Substitutions in a minibinder against a Roadblock/LAMTOR2 domain protein

The target was a Roadblock/LAMTOR2 domain-containing protein from Methanobacteriaceae.

Target sequence: MDKKEINIYLKQLVEGTQSNINGILIIQKNGQIINSVLPDQIDAQKISLFGTILVGSGERACDELNKGKLKQVMVGGDFGKIIFISNGDDEFLGALVPFETNYDDVLIELEIIAALINTLN

Starting binder sequence: SLKEAIREFRRAAKRWLADQKRLEREIRKGRSKKAARDKRESEKEFQKEAAPLIPKMAQAAREEEEERNN

The two are predicted to dock like this:
């Protein structure tokens, strides 16, 4: 995967469009951050930690309750949402969005990023 | 241009994702073996459309960076 091309796409999505997404990350389940585009004041390492815990717990819950493979996790606060989707067995994508952002639209954008990653191999 | 290449990729990806979601519902309902075949065909069509677009985006991105830095 060429990190540079992915980052250019992520920057276009966060900075150059009306996508209503404040930040995007691509994270391995071991916690390693592959790519991130975030506001300066946001600590990418903390998001990776939170994402690993949330995704891992969601995977366990889906397995224990026979819901299959985890597809997505959403955490909503008073001022925003954090949305993660699985991408294969060892990777997940995260998005930071405002509270009013349409959840289904964010899932579509994350799936497009996943398609880009998977097409690059 | 980079924006054009990105737009083309996004259009192809959105169409493929919509097809995948619709066909996955049909497969879950057990309604058609045709839906499973159509899902594979839709993925083949997306890979055909996407294969040339990824290098175009990569090349356009390099050219824009080099032009800005020169």

All structures and outcomes described here were predicted by computation, and none was measured.

Where L17T was made, the binder's predicted affinity slipped below that of the starting design, which remained the reference (the best design so far). L17, in the binder's first helix, had packed against target E111, whereas the threonine variant could not be placed reliably on the target. Threonine is shorter and more polar than leucine, so it probably covered the nonpolar stem of that glutamate less well.

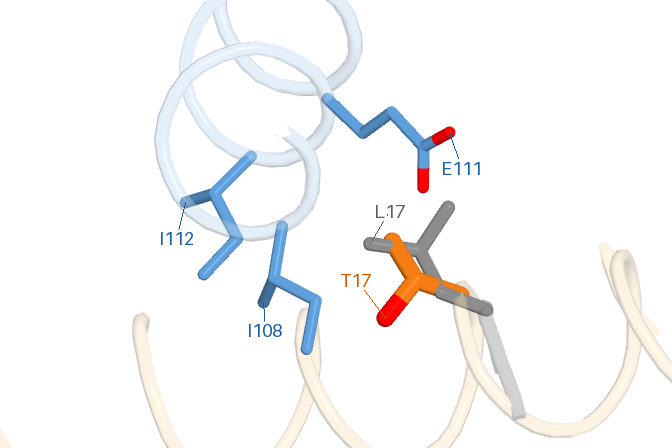
L17T is shown with target I108, E111 and I112, with the old side chain in gray, the new one in orange and target residues in blue. These views use one predicted model apiece and draw its polar contacts as dashes; the discussion ignores those that don't recur across predictions.

The binder bearing L17I/E24D was predicted to stick to the target better than the reference. I17 kept the contact with target E111 and also reached I112. Farther along the first helix, binder E24 had only grazed target K71, and D24 made no lasting contact. The added hydrophobic packing was a plausible source of the gain, although neither substitution was tested separately. Both were carried forward.

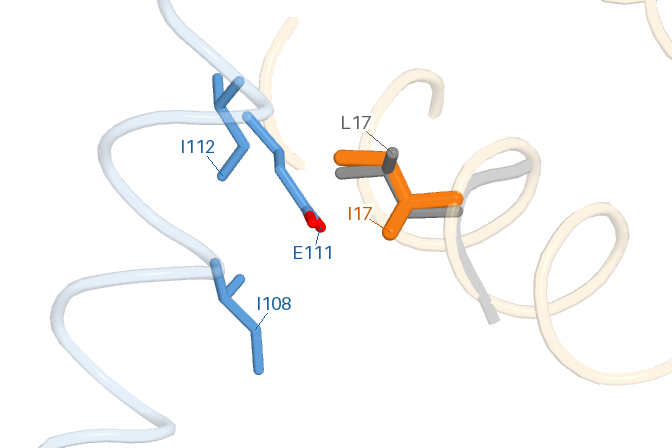
L17I is shown with target I108, E111 and I112.

Predicted binding after I6L/P52K deteriorated, and the reference was retained. In the first helix, L6 lay against target Y9 and Q12 just as I6 had, while position 52 in the binder's second helix had no stable contact as either proline or lysine. The contacts did not explain the loss.

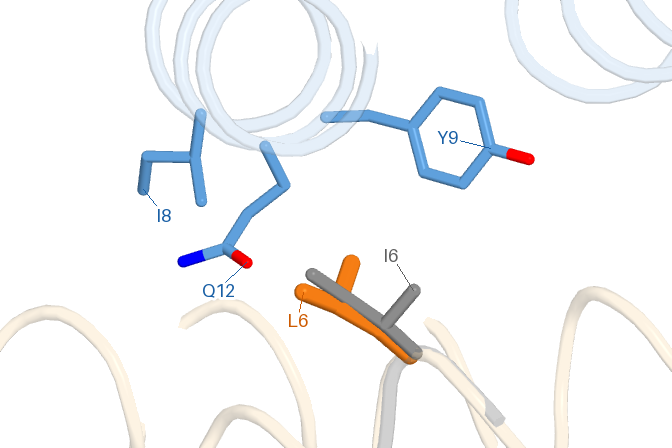
I6L is shown with target I8, Y9 and Q12.

Taken as a whole, the I17N/E65M variant was expected to bind far less tightly than the reference. It yielded no dependable bound structure and was dropped. Asparagine put a polar amide where binder I17 had packed against target E111 and I112, and methionine removed the charge that had let E65, in the binder's second helix, form a salt bridge with target K4. Either loss could have contributed.

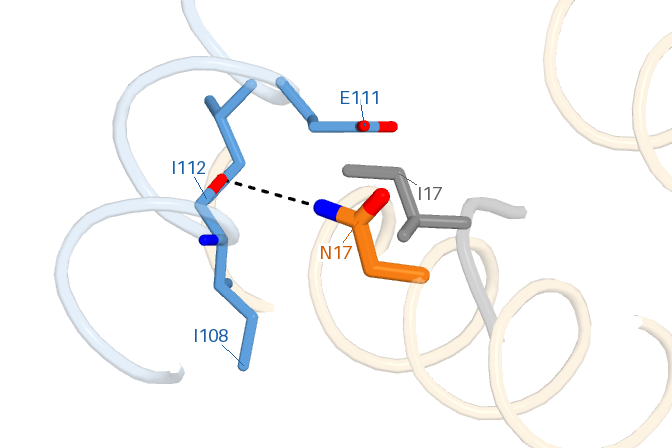
I17N is shown with target I108, E111 and I112.

For I6L/K21N, the computed consequence was that binding worsened. L6 still met target Y9 but no longer Q12, and binder R10 stopped packing against Y9. In the first helix, K21 had formed a salt bridge with target E111, whereas the shorter, neutral N21 only brushed target K71. The lost charge pair may have mattered, but I6L had now appeared in two unfavorable variants and was also suspect. Neither substitution was kept.

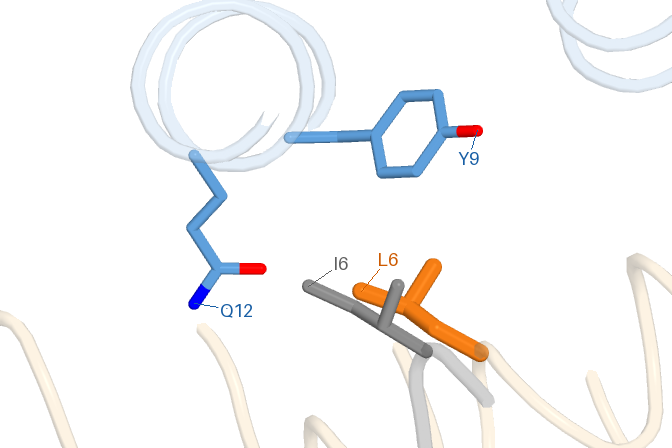
I6L is shown with target Y9 and Q12.

Where D19E/A58S was introduced, the binder's modelled affinity climbed. Position 19 in the first helix had no steady partner on the target before or after. In the second helix, S58 preserved alanine's packing against target E5 and added a hydrogen bond to it, a pairing that suits a small hydroxyl beside a carboxylate. Packing also developed between binder L2 and target Q12, binder I54 and target E5, and binder A61 and target I8. This suggested closer seating, though the serine's share was not isolated. The variant became the reference.

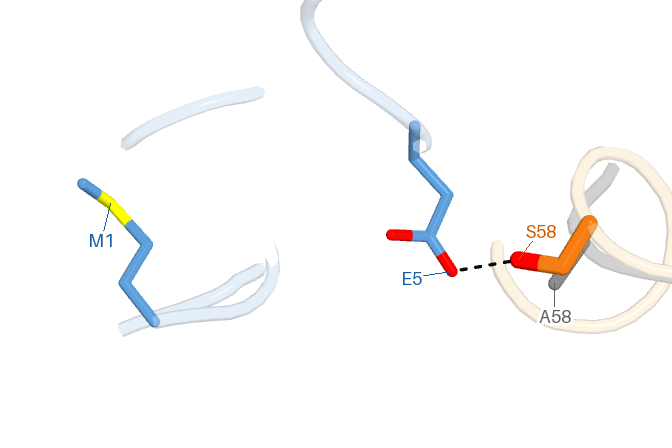
A58S is shown with target M1 and E5.

The binder carrying A13Q/I17M was predicted to hold the target far worse than the reference. No reliable binding arrangement emerged, and the pair was discarded. A13 and I17, a turn apart on the binder's first helix, had both rested on target I112. Glutamine may have been too large and polar for the space alanine occupied, and flexible methionine may have been a poor replacement for branched isoleucine.

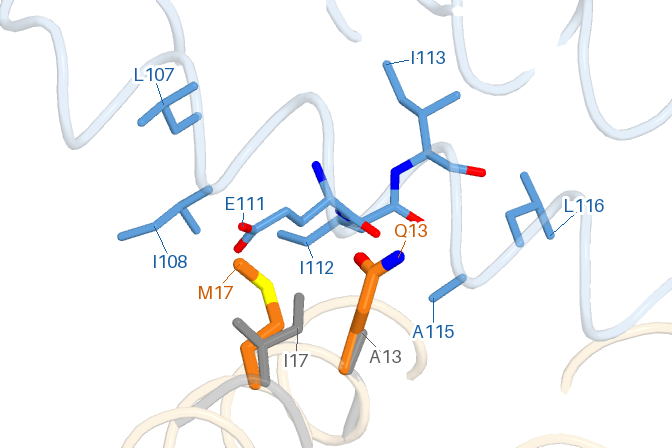
A13Q/I17M is shown laid onto the earlier design's pose, with target L107, I108, E111, I112, I113, A115 and L116.

Computed binding after Q47S/I54A weakened, so these second-helix substitutions were not adopted. Binder I54 had packed against target E5, T119 and L120, but alanine barely reached the last two. S47 lost the glancing contact that glutamine had made with target T119. Elsewhere, binder L2 and I6 lost their packing against target Q12, as did binder A61 against target I8. Removing hydrophobic bulk at position 54 seemed the likelier cause.

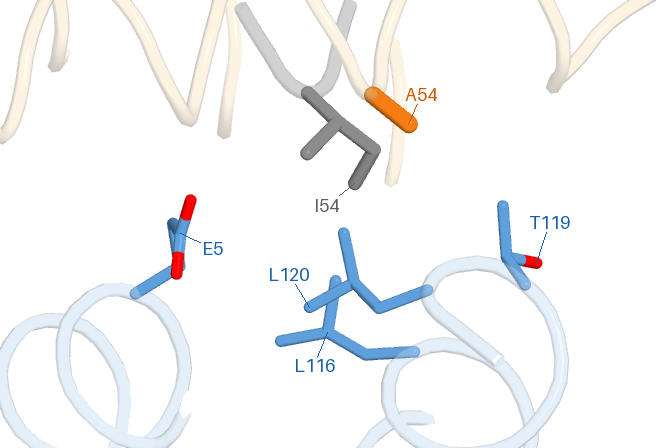
I54A is shown with target E5, L116, T119 and L120.

Taken alone, R10L was predicted to make the binder attach far less tightly than the reference. This first-helix arginine had formed a salt bridge with target E109, hydrogen-bonded to target Y9, and packed against both Y9 and I112. With leucine, the binder's position on the target became uncertain. Leucine offers a nonpolar surface but lacks arginine's reach, charge and hydrogen-bond donors, some combination of which was probably needed. R10 stayed.

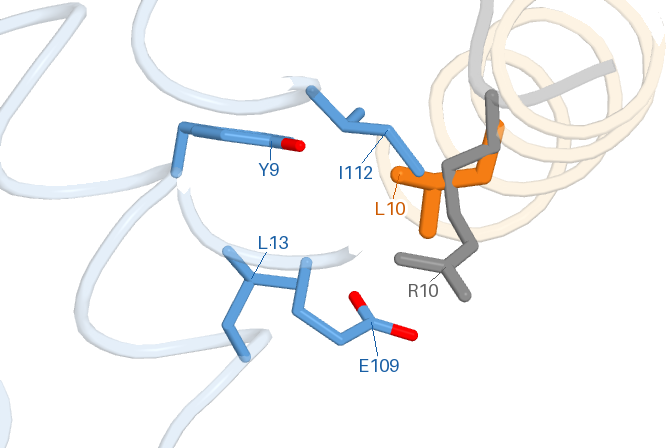
R10L is shown with target Y9, L13, E109 and I112.

With L2Q/S58T, the modelled result was that binding held about level. Near the start of the first helix, Q2 kept leucine's contact with target I8 but not with Q12. T58 packed against target K4, E5 and I8 without serine's hydrogen bond, and binder A61 lost its packing against I8. Meanwhile, binder Q47 gained a hydrogen bond to target T119, and binder R62 and E65 gained salt bridges to target E5 and K4, respectively. Gains and losses may have cancelled, and the reference was unchanged.

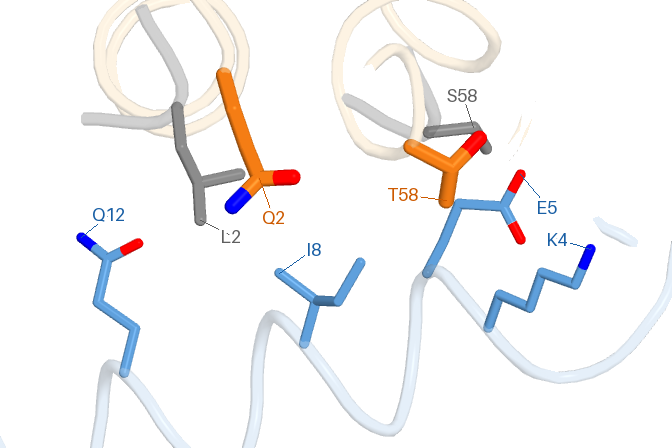
L2Q/S58T is shown with target K4, E5, I8 and Q12.

Where I17Y/S58Y was made, predicted affinity fell steeply. The complex could not be modelled with confidence, and the variant was set aside. Binder I17 had fitted against target E111 and I112, and binder S58 had hydrogen-bonded to target E5. A bulky aromatic ring at either site could have prevented the helices from lying close to the target.

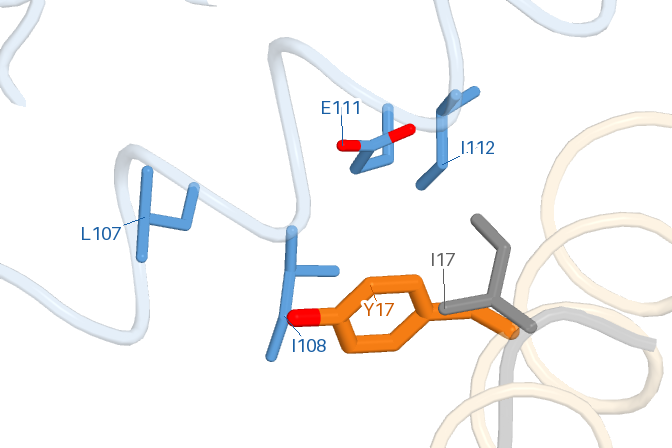
I17Y is shown with target L107, I108, E111 and I112.

The binder bearing I6V/A51P was expected to grip the target better than the reference. The smaller V6 retained packing against target Y9 and Q12. In the second helix, P51 settled against target T119, where alanine had made no persistent contact. Binder I54 also reached target L116, although binder F9 and R10 lost packing against target A115 and I112, respectively, and binder R62 approached the similarly charged target K4. Proline often bends a helix and may have adjusted the fit, but its effect was not separated from valine's. Both entered the reference.

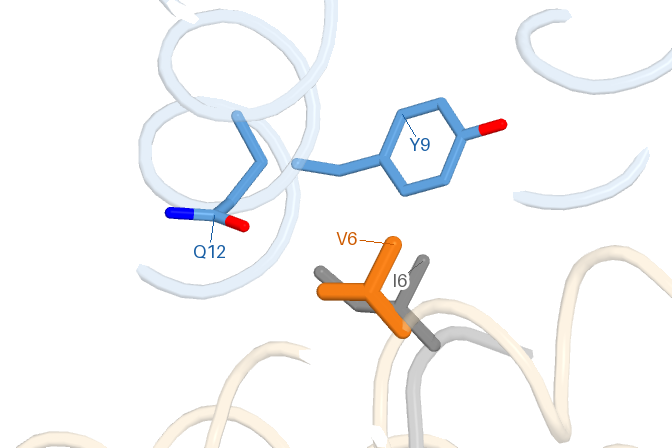
I6V is shown with target Y9 and Q12.

Predicted binding after A18L improved, and the substitution was kept. Alanine at this first-helix position had made no regular contact, whereas leucine lightly touched target I108. Binder R10 lost its hydrogen bond to target Y9. A little extra hydrophobic cover at the edge of the interface may have helped, but so faint a contact did not fully explain the gain.

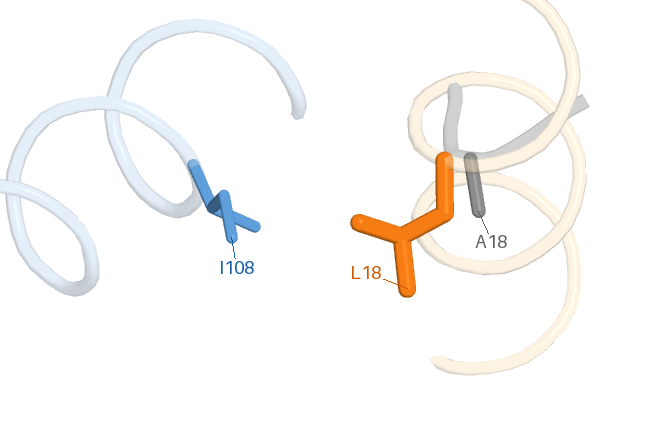
A18L is shown with target I108.

Taken together, L2F/F9H gave a variant computed to bind far less tightly than the reference. It had no trustworthy placement on the target and was not retained. In the first helix, binder L2 had packed against target I8 and Q12, and binder F9 against target I112 and L116. Histidine was probably too polar for the latter hydrophobic patch, although crowding by phenylalanine at position 2 could also have been responsible.

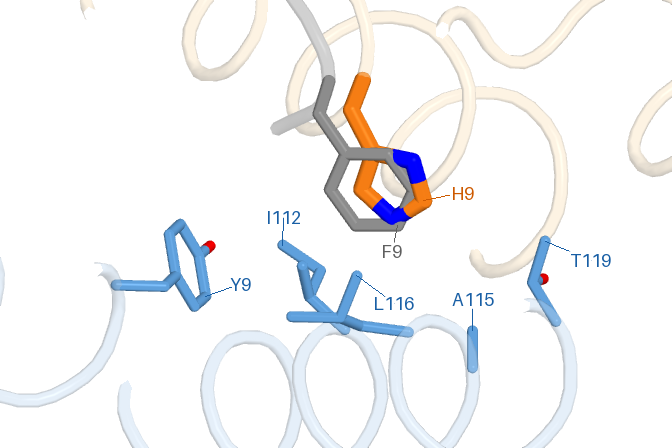
F9H is shown with target Y9, I112, A115, L116 and T119.

For V6A/K21H/R31G, the predicted consequence was stronger binding. A6 only skimmed target Y9, giving up valine's packing against Y9 and Q12. H21 replaced the salt bridge to target E111 with a hydrogen bond, and position 31 in the binder's loop remained without a steady contact. Binder L2 gained packing against target Y9, and binder R10 recovered its hydrogen bond to that tyrosine. Binder F9 exchanged target I112 for A115, while binder W16 and I54 lost packing against target A115 and E5, respectively. The interface appeared to have resettled, with no single substitution clearly responsible. All three were carried forward.

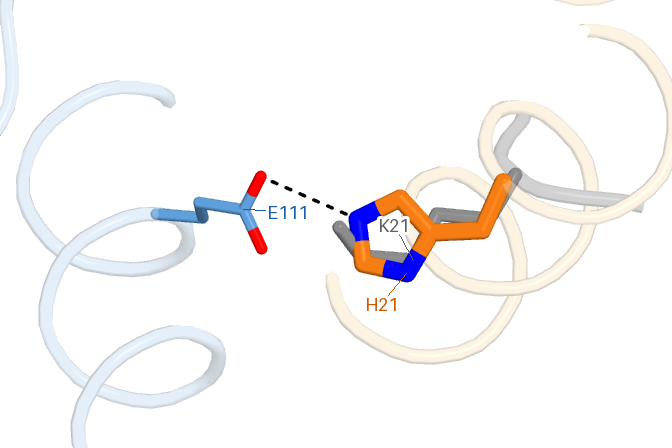
K21H is shown with target E111.

Where L18F/E65F/R68M was introduced, modelled affinity was roughly preserved. F18 packed more fully against target I108, and binder K14 gained contact with target I112. F65 kept glutamate's packing against target K4 and I8 but lost the salt bridge to K4. Near the end of the second helix, R68 had paired with target E15 while lying close to the positive target K11, and M68 shed both the attraction and the repulsion, merely grazing target I8 and K11. These trades may have balanced out, and the reference stood.

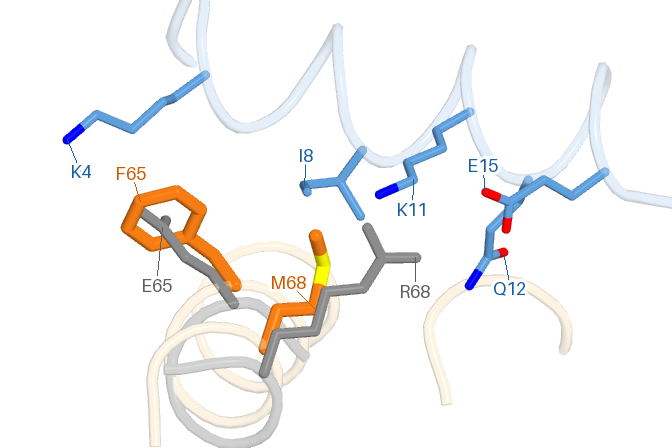
E65F/R68M is shown with target K4, I8, K11, Q12 and E15.

The binder bearing A61V was predicted to stick to the target worse than the reference. Valine in the second helix met target E5 and I8 as alanine had, but binder L2 lost its packing against target I8 and Y9, and binder R10 lost its hydrogen bond to Y9. The extra bulk may have wedged this end of the binder away from the target. Alanine was retained.

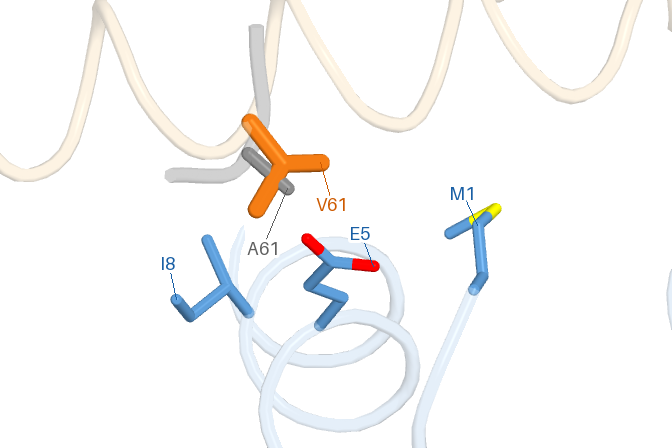
A61V is shown with target M1, E5 and I8.

The best design overall carried I6A/L17I/A18L/D19E/K21H/E24D/R31G/A51P/A58S. It was predicted to bind far better than the starting design, and its interface was modelled with confidence.

Final binder sequence: SLKEAAREFRRAAKRWILEQHRLDREIRKGGSKKAARDKRESEKEFQKEAPPLIPKMSQAAREEEEERNN

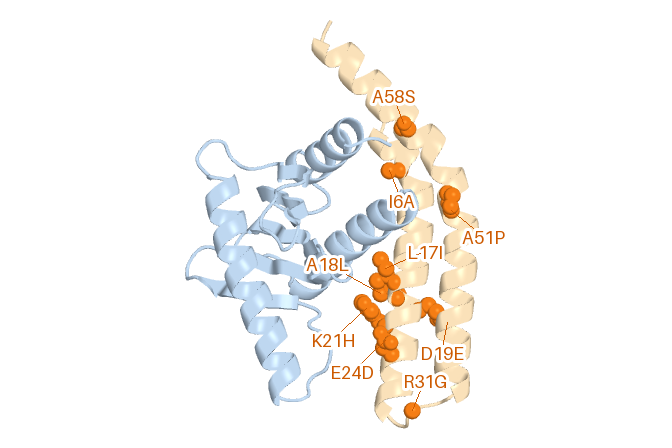
The whole final complex is shown with the target in pale blue, the binder in pale orange and the side chains that differ from the start as orange spheres.

Overall, the predictions favored a binder that covered the target's hydrophobic helical surface from I108 to L120. On the binder's first helix, this meant aromatic F9 against target A115 and L116, small A13 and branched I17 against target I112, and a larger hydrophobic residue at position 18 near target I108. On the second helix, binder F46 met target A115, binder A50 and P51 met target T119, and bulky binder I54 and M57 linked this surface to target M1.

The favored polar contacts flanked that packing. Binder R10, paired with target E109 and Y9, had the clearest support. Binder H21 and S58 offered hydrogen bonds to target E111 and E5, respectively, but both arrived alongside other substitutions, and a variant with T58 fared comparably. The salt bridges from binder E65 and R68 to target K4 and E15 appeared replaceable when packing increased elsewhere. Near target E5, I8 and Y9, the predictions leaned toward small binder side chains at positions 6, 58 and 61.

Single substitutions argued for avoiding leucine at binder position 10, threonine at 17 and valine at 61. Less directly, combined substitutions argued against leucine at 6, a polar ring at 9, extra bulk at 2 or 13, asparagine, methionine or tyrosine at 17, a shortened side chain at 54 and an aromatic ring at 58.